The target is carbon monoxide dehydrogenase from the FCB group of bacteria, possibly a single domain of it.

Target sequence: MKTQTVFVEQAFVVDLPQSEVWTFLRNPQKLGACIPGVTNVDANADGSFSVLVEITLSLLTARFELLVKILEEDLPSIMVASLRGSDPKSRSVILARNSIGLRETSSGTEVSFSIDASLSGKLAALSGGSVIKLTSRKMARQFAERVKQQLEERTAHVQ

Starting minibinder: SDEENLSPKDKSHLKQIRKILTLMMAIAKKNGGIDKKVEAEMKAAFKKFIKNNPAAQALVEAFGDDEDGLFDFLLDQVKSQ

A model of the two together, with the target as the first chain:
């Protein structure tokens, strides 16, 4: 089975207290809606959640149902999650370990994301490592931009 | 461009995928849709393209030598356009 791995990082600062940022990140519906290509987020009884996402690798599109489990929480600073799922049509599997870190700064809260992921199977073989790396970086940037936008929009509504 | 940063192998695979999708979409447009007769025409054109193009044969090899499976995957891509 051919496996391609990627590691990507993003960071930004928002003018909000760390506790308010943490509260947003703990909301799976709001956080999940920031995932590029997401079409559904459902919370499961065991605290995990299911995410339906459509991913486009250059000219090819695949749809994954991802199971997300929270592995570690160090309130209010660190959250680690695992993601796993498959696309039967391409016989492809995604596995990922994602981290979010928060740190107070003089200008607000710094939000850091890291994504350590793998894609295996037919989609990985057709797309290749360089396509997957470029796509992963684009998706991570889009996710970070959407999270930042939602946090800033939240500020505009809270008065 | 982001495409300039792709490996030569990945660029070659992408180029072949684009050619095959273009060929299949042209057949769909000519026939005004995709029914089983059109799918058979697409499959015949796909197999001929693979036979005549060593770079496309490498794509089939990357797909585990599953030429029919590769066609079915690409057909699904065309249908979702």
């Amino acid at each position: 089975m051919k496996t391609q791995t990627v590691f990507v990082e993003q960071a930004f600062v928002v003018d909000l207290p760390q506790s308010e940022v943490w509260t947003f990140l703990r909301n799976p519906q709001k956080l999940g809606a920031c995932i590029p290509g997401v079409t559904n987020v459902d919370a499961n009884a065991d605290g995990s959640f299911s995410v339906l996402v459509e991913i486009t690798l250059s000219l090819l599109t695949a749809r994954f149902e991802l199971l997300v489990k929270i592995l570690e929480e160090d309130l209010p600073s660190i959250m680690v999650a695992s993601l796993r799922g498959s696309d039967p049509k391409s016989r492809s599997v995604i596995l990922a370990r994602n981290s979010i870190g928060l740190r107070e700064t003089s200008s607000g809260t710094e939000v850091s994301f890291s994504i350590d992921a793998s894609l295996s199977g037919k989609l990985a073989a057709l797309s290749g490592g360089s396509v997957i790396k470029l796509t992963s970086r684009k998706m991570a940037r889009q996710f970070a931009e959407r999270v930042k936008q939602q946090l800033e929009e939240r500020t505009a509504h809270v008065q | 461009s982001d495409e300039e940063n792709l490996s030569p192998k990945d660029k070659s695979h992408l180029k072949q995928i684009r050619k095959i999708l273009t060929l299949m979409m042209a057949i769909a447009k000519k026939n005004g849709g995709i029914d089983k007769k059109v799918e058979a025409e697409m499959k015949a054109a796909f197999k001929k393209f693979i036979k005549n193009n060593p770079a496309a044969q490498a794509l089939v090899e990357a797909f585990g030598d599953d030429e029919d499976g590769l066609f079915d995957f690409l057909l699904d891509q065309v249908k979702s356009q």

Every structure and change in binding described here is computed, not measured.

## Round 1

Does predicted binding rise after mutating the binder's Leu14 to Lys, Leu21 to Lys, Ala62 to Glu and Asp76 to Phe?

Result: No, it falls sharply, and no reliable complex emerges. Both leucines lay by target Leu59, Ala62 grazed target Ala125, and Asp76 formed a salt bridge with target Lys89. Phenylalanine cannot keep that bridge, but no single mutation can be blamed.

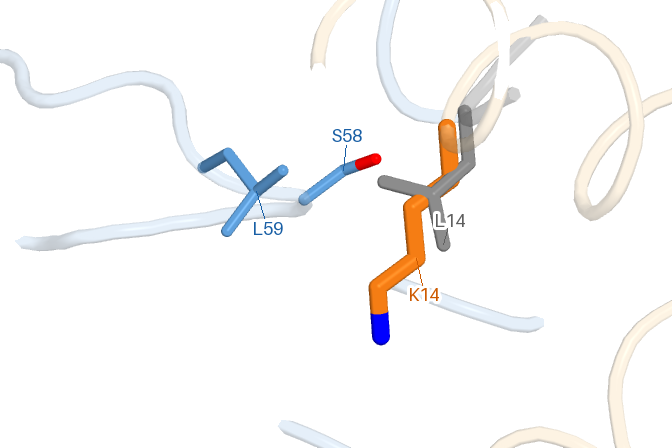
Leu14 to Lys by target Ser58 and Leu59, with the old side chain gray, the new one orange and target residues blue. Each close-up shows one of several predicted models, with close polar atoms joined by dashes; the description keeps to bonds found in a majority of the models.

## Round 2

Are Leu14 to Met, Ile17 to Leu, Leu70 to Tyr and Gln77 to Phe favourable for predicted binding?

Result: No, very unfavourable, leaving the binder's placement uncertain. The original residues covered target Leu59, Leu60 and Leu126, and Gln77 hydrogen-bonded to target Thr61's backbone, which a phenylalanine side chain cannot do.

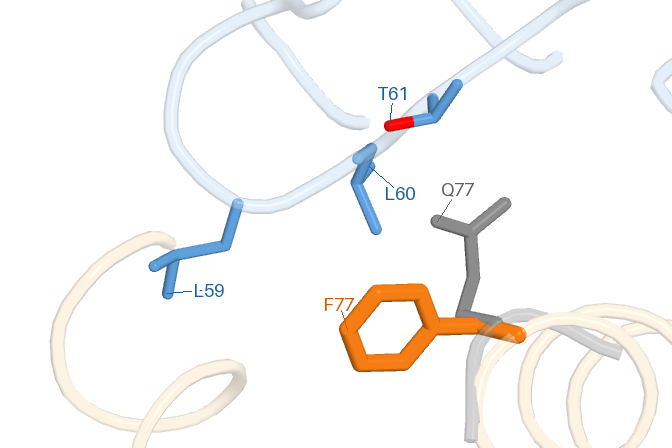
Gln77 to Phe, overlaid on the earlier pose, by target Leu59, Leu60 and Thr61.

## Round 3

How would you describe the predicted impact of Leu6 to Gln?

Result: Negative, most likely. This loop leucine nestled against target Ser130, Val131 and Leu134, whereas glutamine only brushes Ser130 and Val131. Despite new contacts elsewhere, binder Ser7 and Asp10 lose backbone hydrogen bonds, suggesting that hydrophobic packing steadies this region.

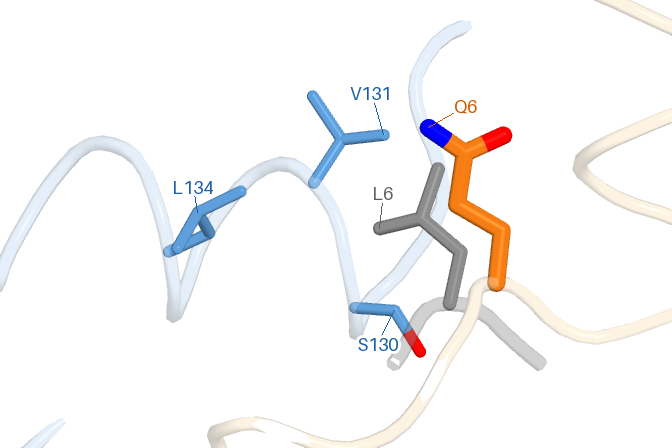
Leu6 to Gln by target Ser130, Val131 and Leu134.

## Round 4

Does Asp10 to Gly weaken or strengthen modelled binding?

Result: It weakens it greatly, and no dependable pose remains. From helix 1, Asp10 hydrogen-bonded to the backbone of target Gly129 and Ser130 and to Ser130's side chain. Its carboxylate suits that helix start, and glycine probably removes an anchor.

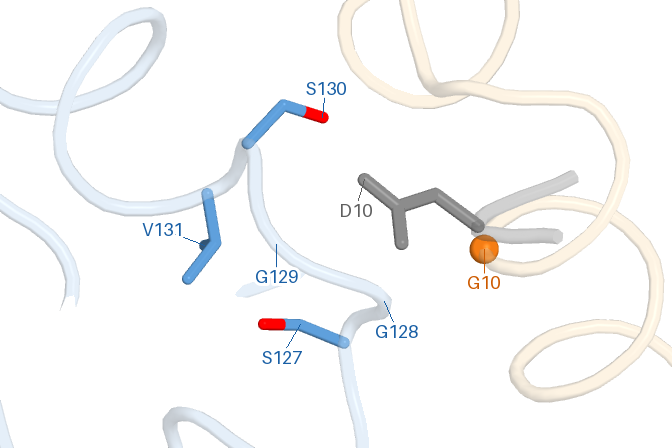
Asp10 to Gly by target Gly128, Gly129 and Ser130.

## Round 5

Is predicted binding worse than the running best's after Leu6 to Gln, Asp66 to Ser, Phe73 to Met and Asp76 to Ser?

Result: Yes, far worse, with no trustworthy complex. Gln6 already hurt alone. Also gone are Phe73's ring, which lay against target Leu60, Ser90 and Leu126, and Asp76's salt bridge. Asp66 only skimmed target Lys122.

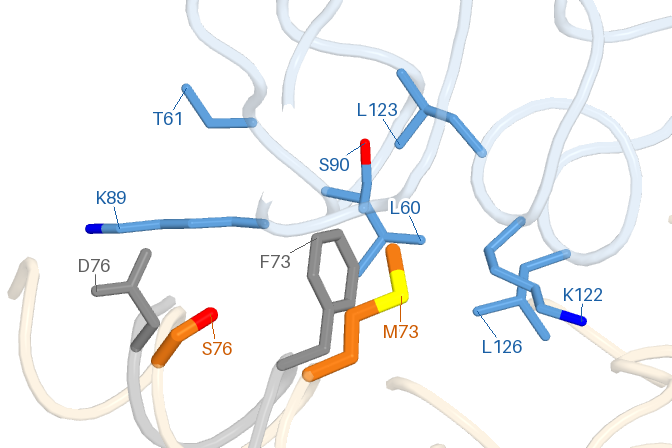
Phe73 to Met and Asp76 to Ser by target Leu60, Lys89 and Leu126.

## Round 6

Does predicted binding rise after Leu6 to Met, Asp10 to Gly, Leu14 to Val and Leu74 to Ile?

Result: No, it falls steeply, and the pose is unresolved. Losing Asp10's hydrogen bonds could suffice, as round 4 suggests, so little is learned about the others, including Leu74 at the fringe of target Leu60.

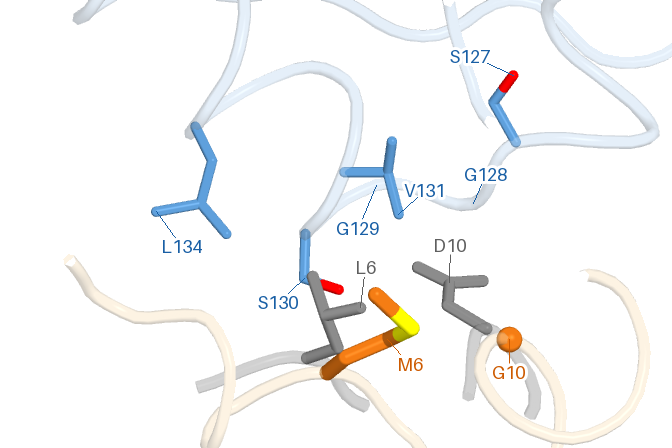
Leu6 to Met and Asp10 to Gly by target Gly129, Ser130 and Leu134.

## Round 7

Is Arg18 to Lys a favourable change for predicted binding?

Result: Yes, favourable, and it becomes the running best. Both residues reach from helix 1 to rest against target Leu59, while binder Ile17 loses its contact there. The contacts do not explain the gain.

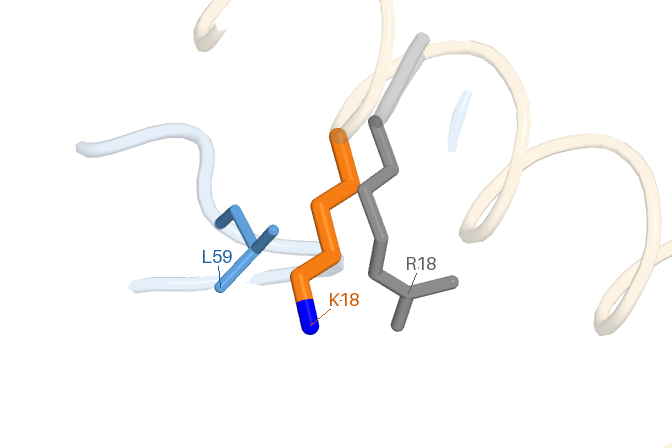
Arg18 to Lys by target Leu59.

## Round 8

What impact would you expect from Leu21 to Met?

Result: Negative for predicted binding. Either residue only grazes target Leu59 and Leu60, but binder His13 loses its hydrogen bond to target Leu126, and Asp76 fits less closely against target Lys89. The harm may be indirect.

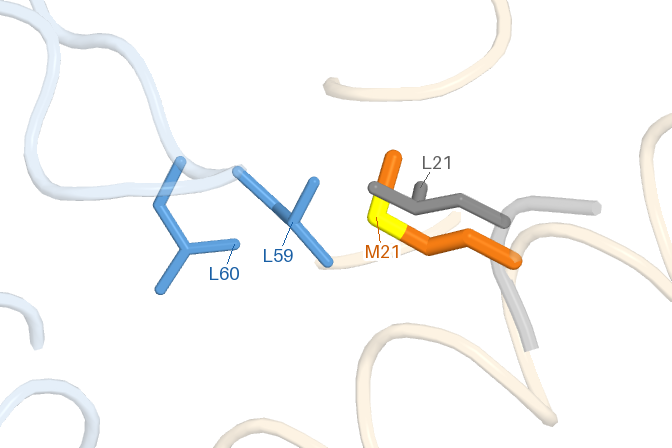
Leu21 to Met by target Leu59 and Leu60.

## Round 9

Does Leu14 to Lys weaken or strengthen modelled binding?

Result: It strengthens it, and joins Lys18 in the running best. Like leucine, lysine lies against target Ser58 and Leu59, so contacts leave the gain unexplained. Perhaps its carbon chain packs while its charge faces water. Round 1 concealed this mutation's potential.

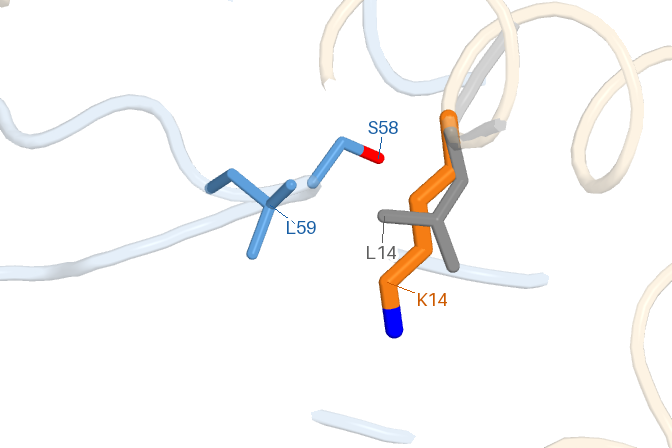
Leu14 to Lys by target Ser58 and Leu59.

## Round 10

Is predicted binding worse than the running best's after Ser7 to Pro, Lys9 to Glu, Phe63 to Leu and Phe73 to Asp?

Result: Yes, much worse, with no credible placement. Ser7's backbone bonded to target Ser130, Lys9 had no lasting contact, and both phenylalanines covered target Leu126. Aspartate at 73 plausibly suits those hydrophobic surroundings poorly, though it is not isolated.

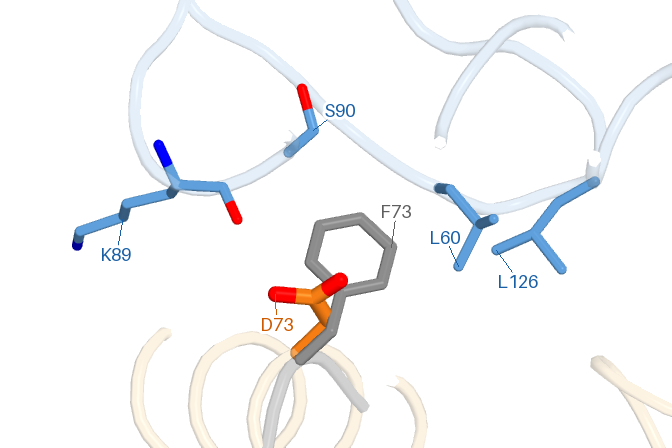
Phe73 to Asp, overlaid on the earlier pose, by target Leu60 and Leu126.

## Round 11

Does predicted binding rise after Asp2 to Glu, Leu6 to Ile, Lys18 to Arg and Phe73 to Trp?

Result: No, it falls a long way. Glu2 trades a salt bridge with target Lys138 for one with Arg141, Ile6 misses target Ser130, and Arg18 undoes round 7. Trp73 reaches target Leu123, but binder Ala62, Phe63 and Leu70 lose contacts, possibly through crowding.

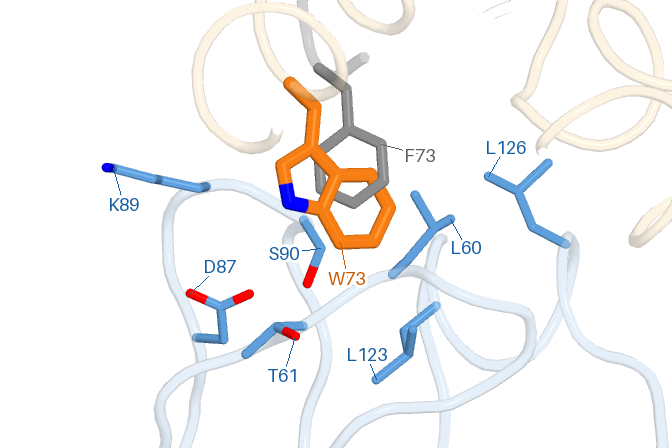
Phe73 to Trp by target Leu60, Leu123 and Leu126.

## Round 12

Is Lys14 to Val favourable for predicted binding?

Result: No, strongly unfavourable. Valine keeps target Ser58 but loses Leu59, and binder Phe63's backbone bond to target Lys122 disappears. Shorter than lysine or leucine and branched near the backbone, valine may both reach less far and suit the helix less.

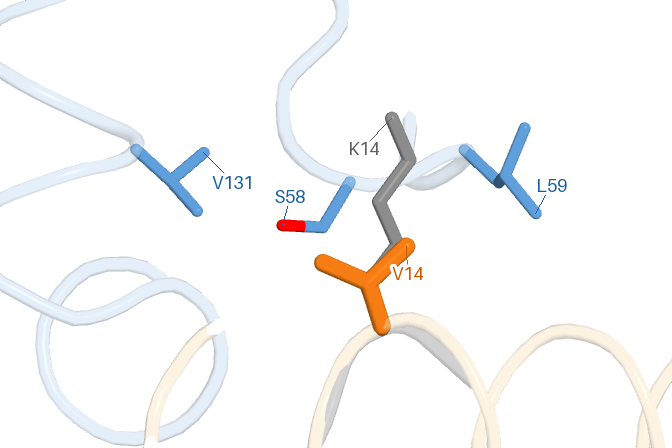
Lys14 to Val by target Ser58 and Leu59.

## Round 13

How would you describe the predicted impact of Gly64 to Tyr?

Result: Negative, most likely. This loop glycine hardly met target Lys122, whereas tyrosine touches target Met1, Lys122 and Ala125. However, binder Leu59, Ala62 and Phe63 lose contacts, suggesting that the ring displaces helix 3.

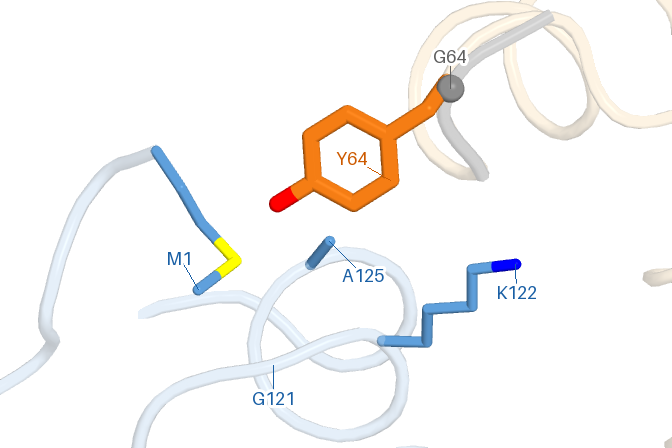
Gly64 to Tyr by target Met1, Lys122 and Ala125.

## Round 14

Does Phe63 to Leu weaken or strengthen modelled binding?

Result: It weakens it severely, leaving no reliable pose. On helix 3, Phe63 pressed against target Lys122 and Leu126, and its backbone bonded to Lys122. In this design, the smaller leucine may fill that space inadequately.

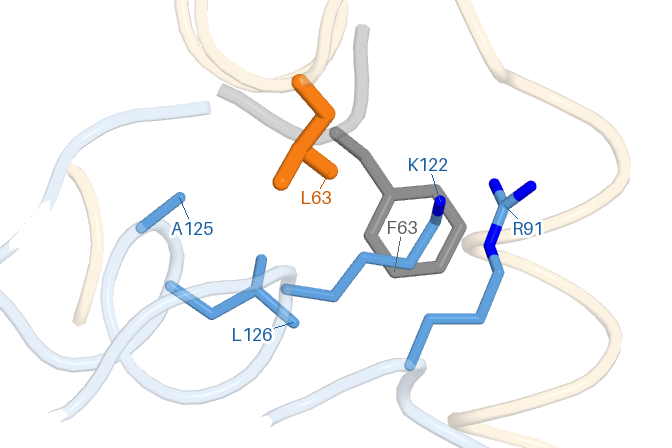
Phe63 to Leu by target Lys122 and Leu126.

## Round 15

Is predicted binding worse than the running best's after Asp2 to Gly, Leu6 to Met, Lys14 to Phe and Phe63 to Ile?

Result: Yes, far worse, and the complex is uncertain. Glycine cannot keep Asp2's salt bridge to target Lys138, while the other mutations alter packing at target Leu134, Leu59 and Leu126. Their effects cannot be separated.

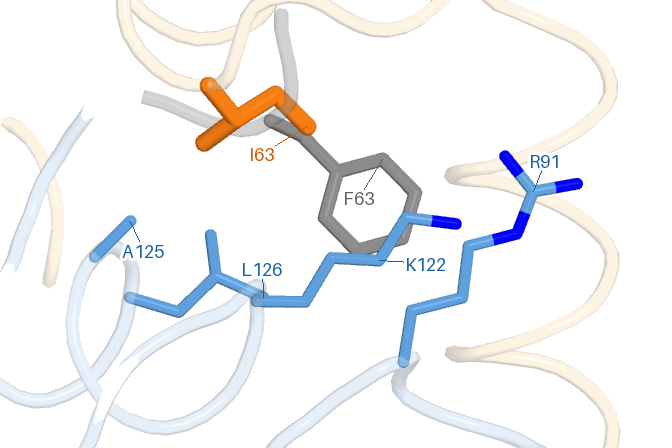
Phe63 to Ile by target Lys122 and Leu126.

## Round 16

Does predicted binding rise after Asp10 to Lys, Lys14 to Met, Leu21 to Ile and Leu70 to Tyr?

Result: No, it drops sharply, without a settled pose. Lysine cannot accept hydrogen bonds as Asp10 did at target Gly129 and Ser130. That is a plausible cause, although residues facing target Leu59 and Leu126 change too.

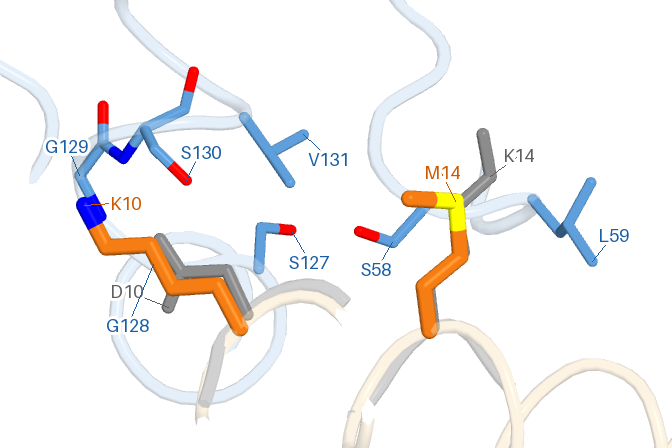
Asp10 to Lys and Lys14 to Met, overlaid on the earlier pose, by target Leu59, Gly129 and Ser130.

## Round 17

Is His13 to Arg favourable for predicted binding?

Result: Neutral, so the running best stands. Arginine keeps histidine's hydrogen bond to target Leu126's backbone and also leans against that residue, without evident benefit.

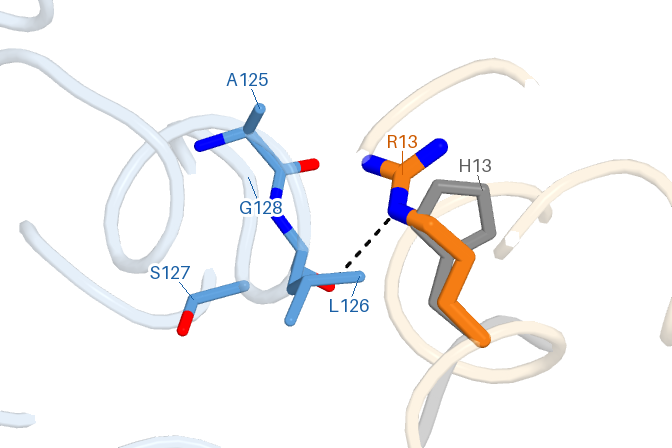
His13 to Arg by target Leu126.

## Round 18

What impact would you expect from Asn5 to Leu, His13 to Arg, Met24 to Phe and Phe63 to Leu?

Result: Positive for predicted binding, and all are kept. Asn5 only skimmed target Ser130, whereas Leu5 meets Leu134. Arg13 behaves as before, and position 24 still has no steady target contact. Leu63 touches target Lys122 and Leu126 without the backbone bond, while binder Phe73 trades target Lys89 for Lys122.

Since Leu63 alone was harmful and Arg13 neutral, context matters. Leu5 or Phe24 may compensate, but neither is tested alone.

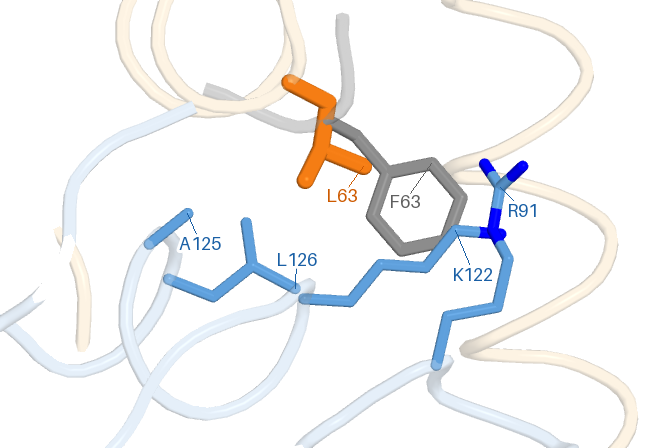
Phe63 to Leu by target Lys122 and Leu126.

## What the target wants

The overall best carries Leu5, Arg13, Lys14, Lys18, Phe24 and Leu63. It has a confidently modelled interface and is predicted to bind far better than the start.

Final sequence: SDEELLSPKDKSRKKQIKKILTLFMAIAKKNGGIDKKVEAEMKAAFKKFIKNNPAAQALVEALGDDEDGLFDFLLDQVKSQ

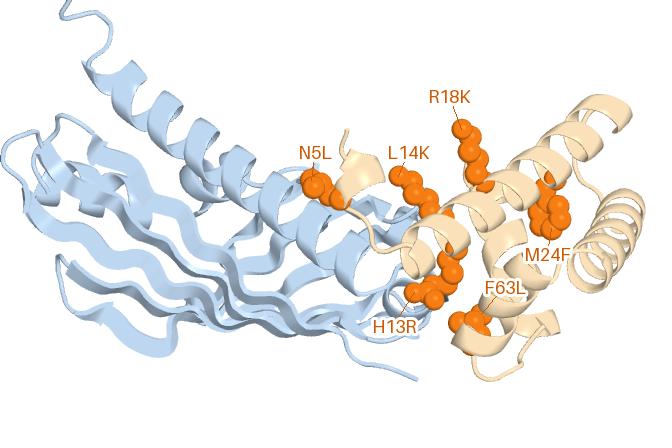
The final complex, target pale blue and binder pale orange, with mutated side chains as orange spheres.

The predictions favor binder Asp10 at target Gly129 and Ser130, hydrophobic Leu6 against target Val131 and Leu134, and lysines at binder 14 and 18 beside target Ser58 and Leu59.

The best model also surrounds target Leu60 and Leu126 with hydrophobic binder residues Ile17, Leu59, Leu63, Leu70 and Phe73. Binder Arg13 and Gln77 hydrogen-bond to the target's backbone, while Asp2 and Asp76 pair with target Lys138 and Lys89. Most of these positions are never tested alone.

The predictions argue against glycine at binder 10, glutamine at 6, valine at 14, methionine at 21 and tyrosine at 64, and against replacing Phe63 with leucine in isolation.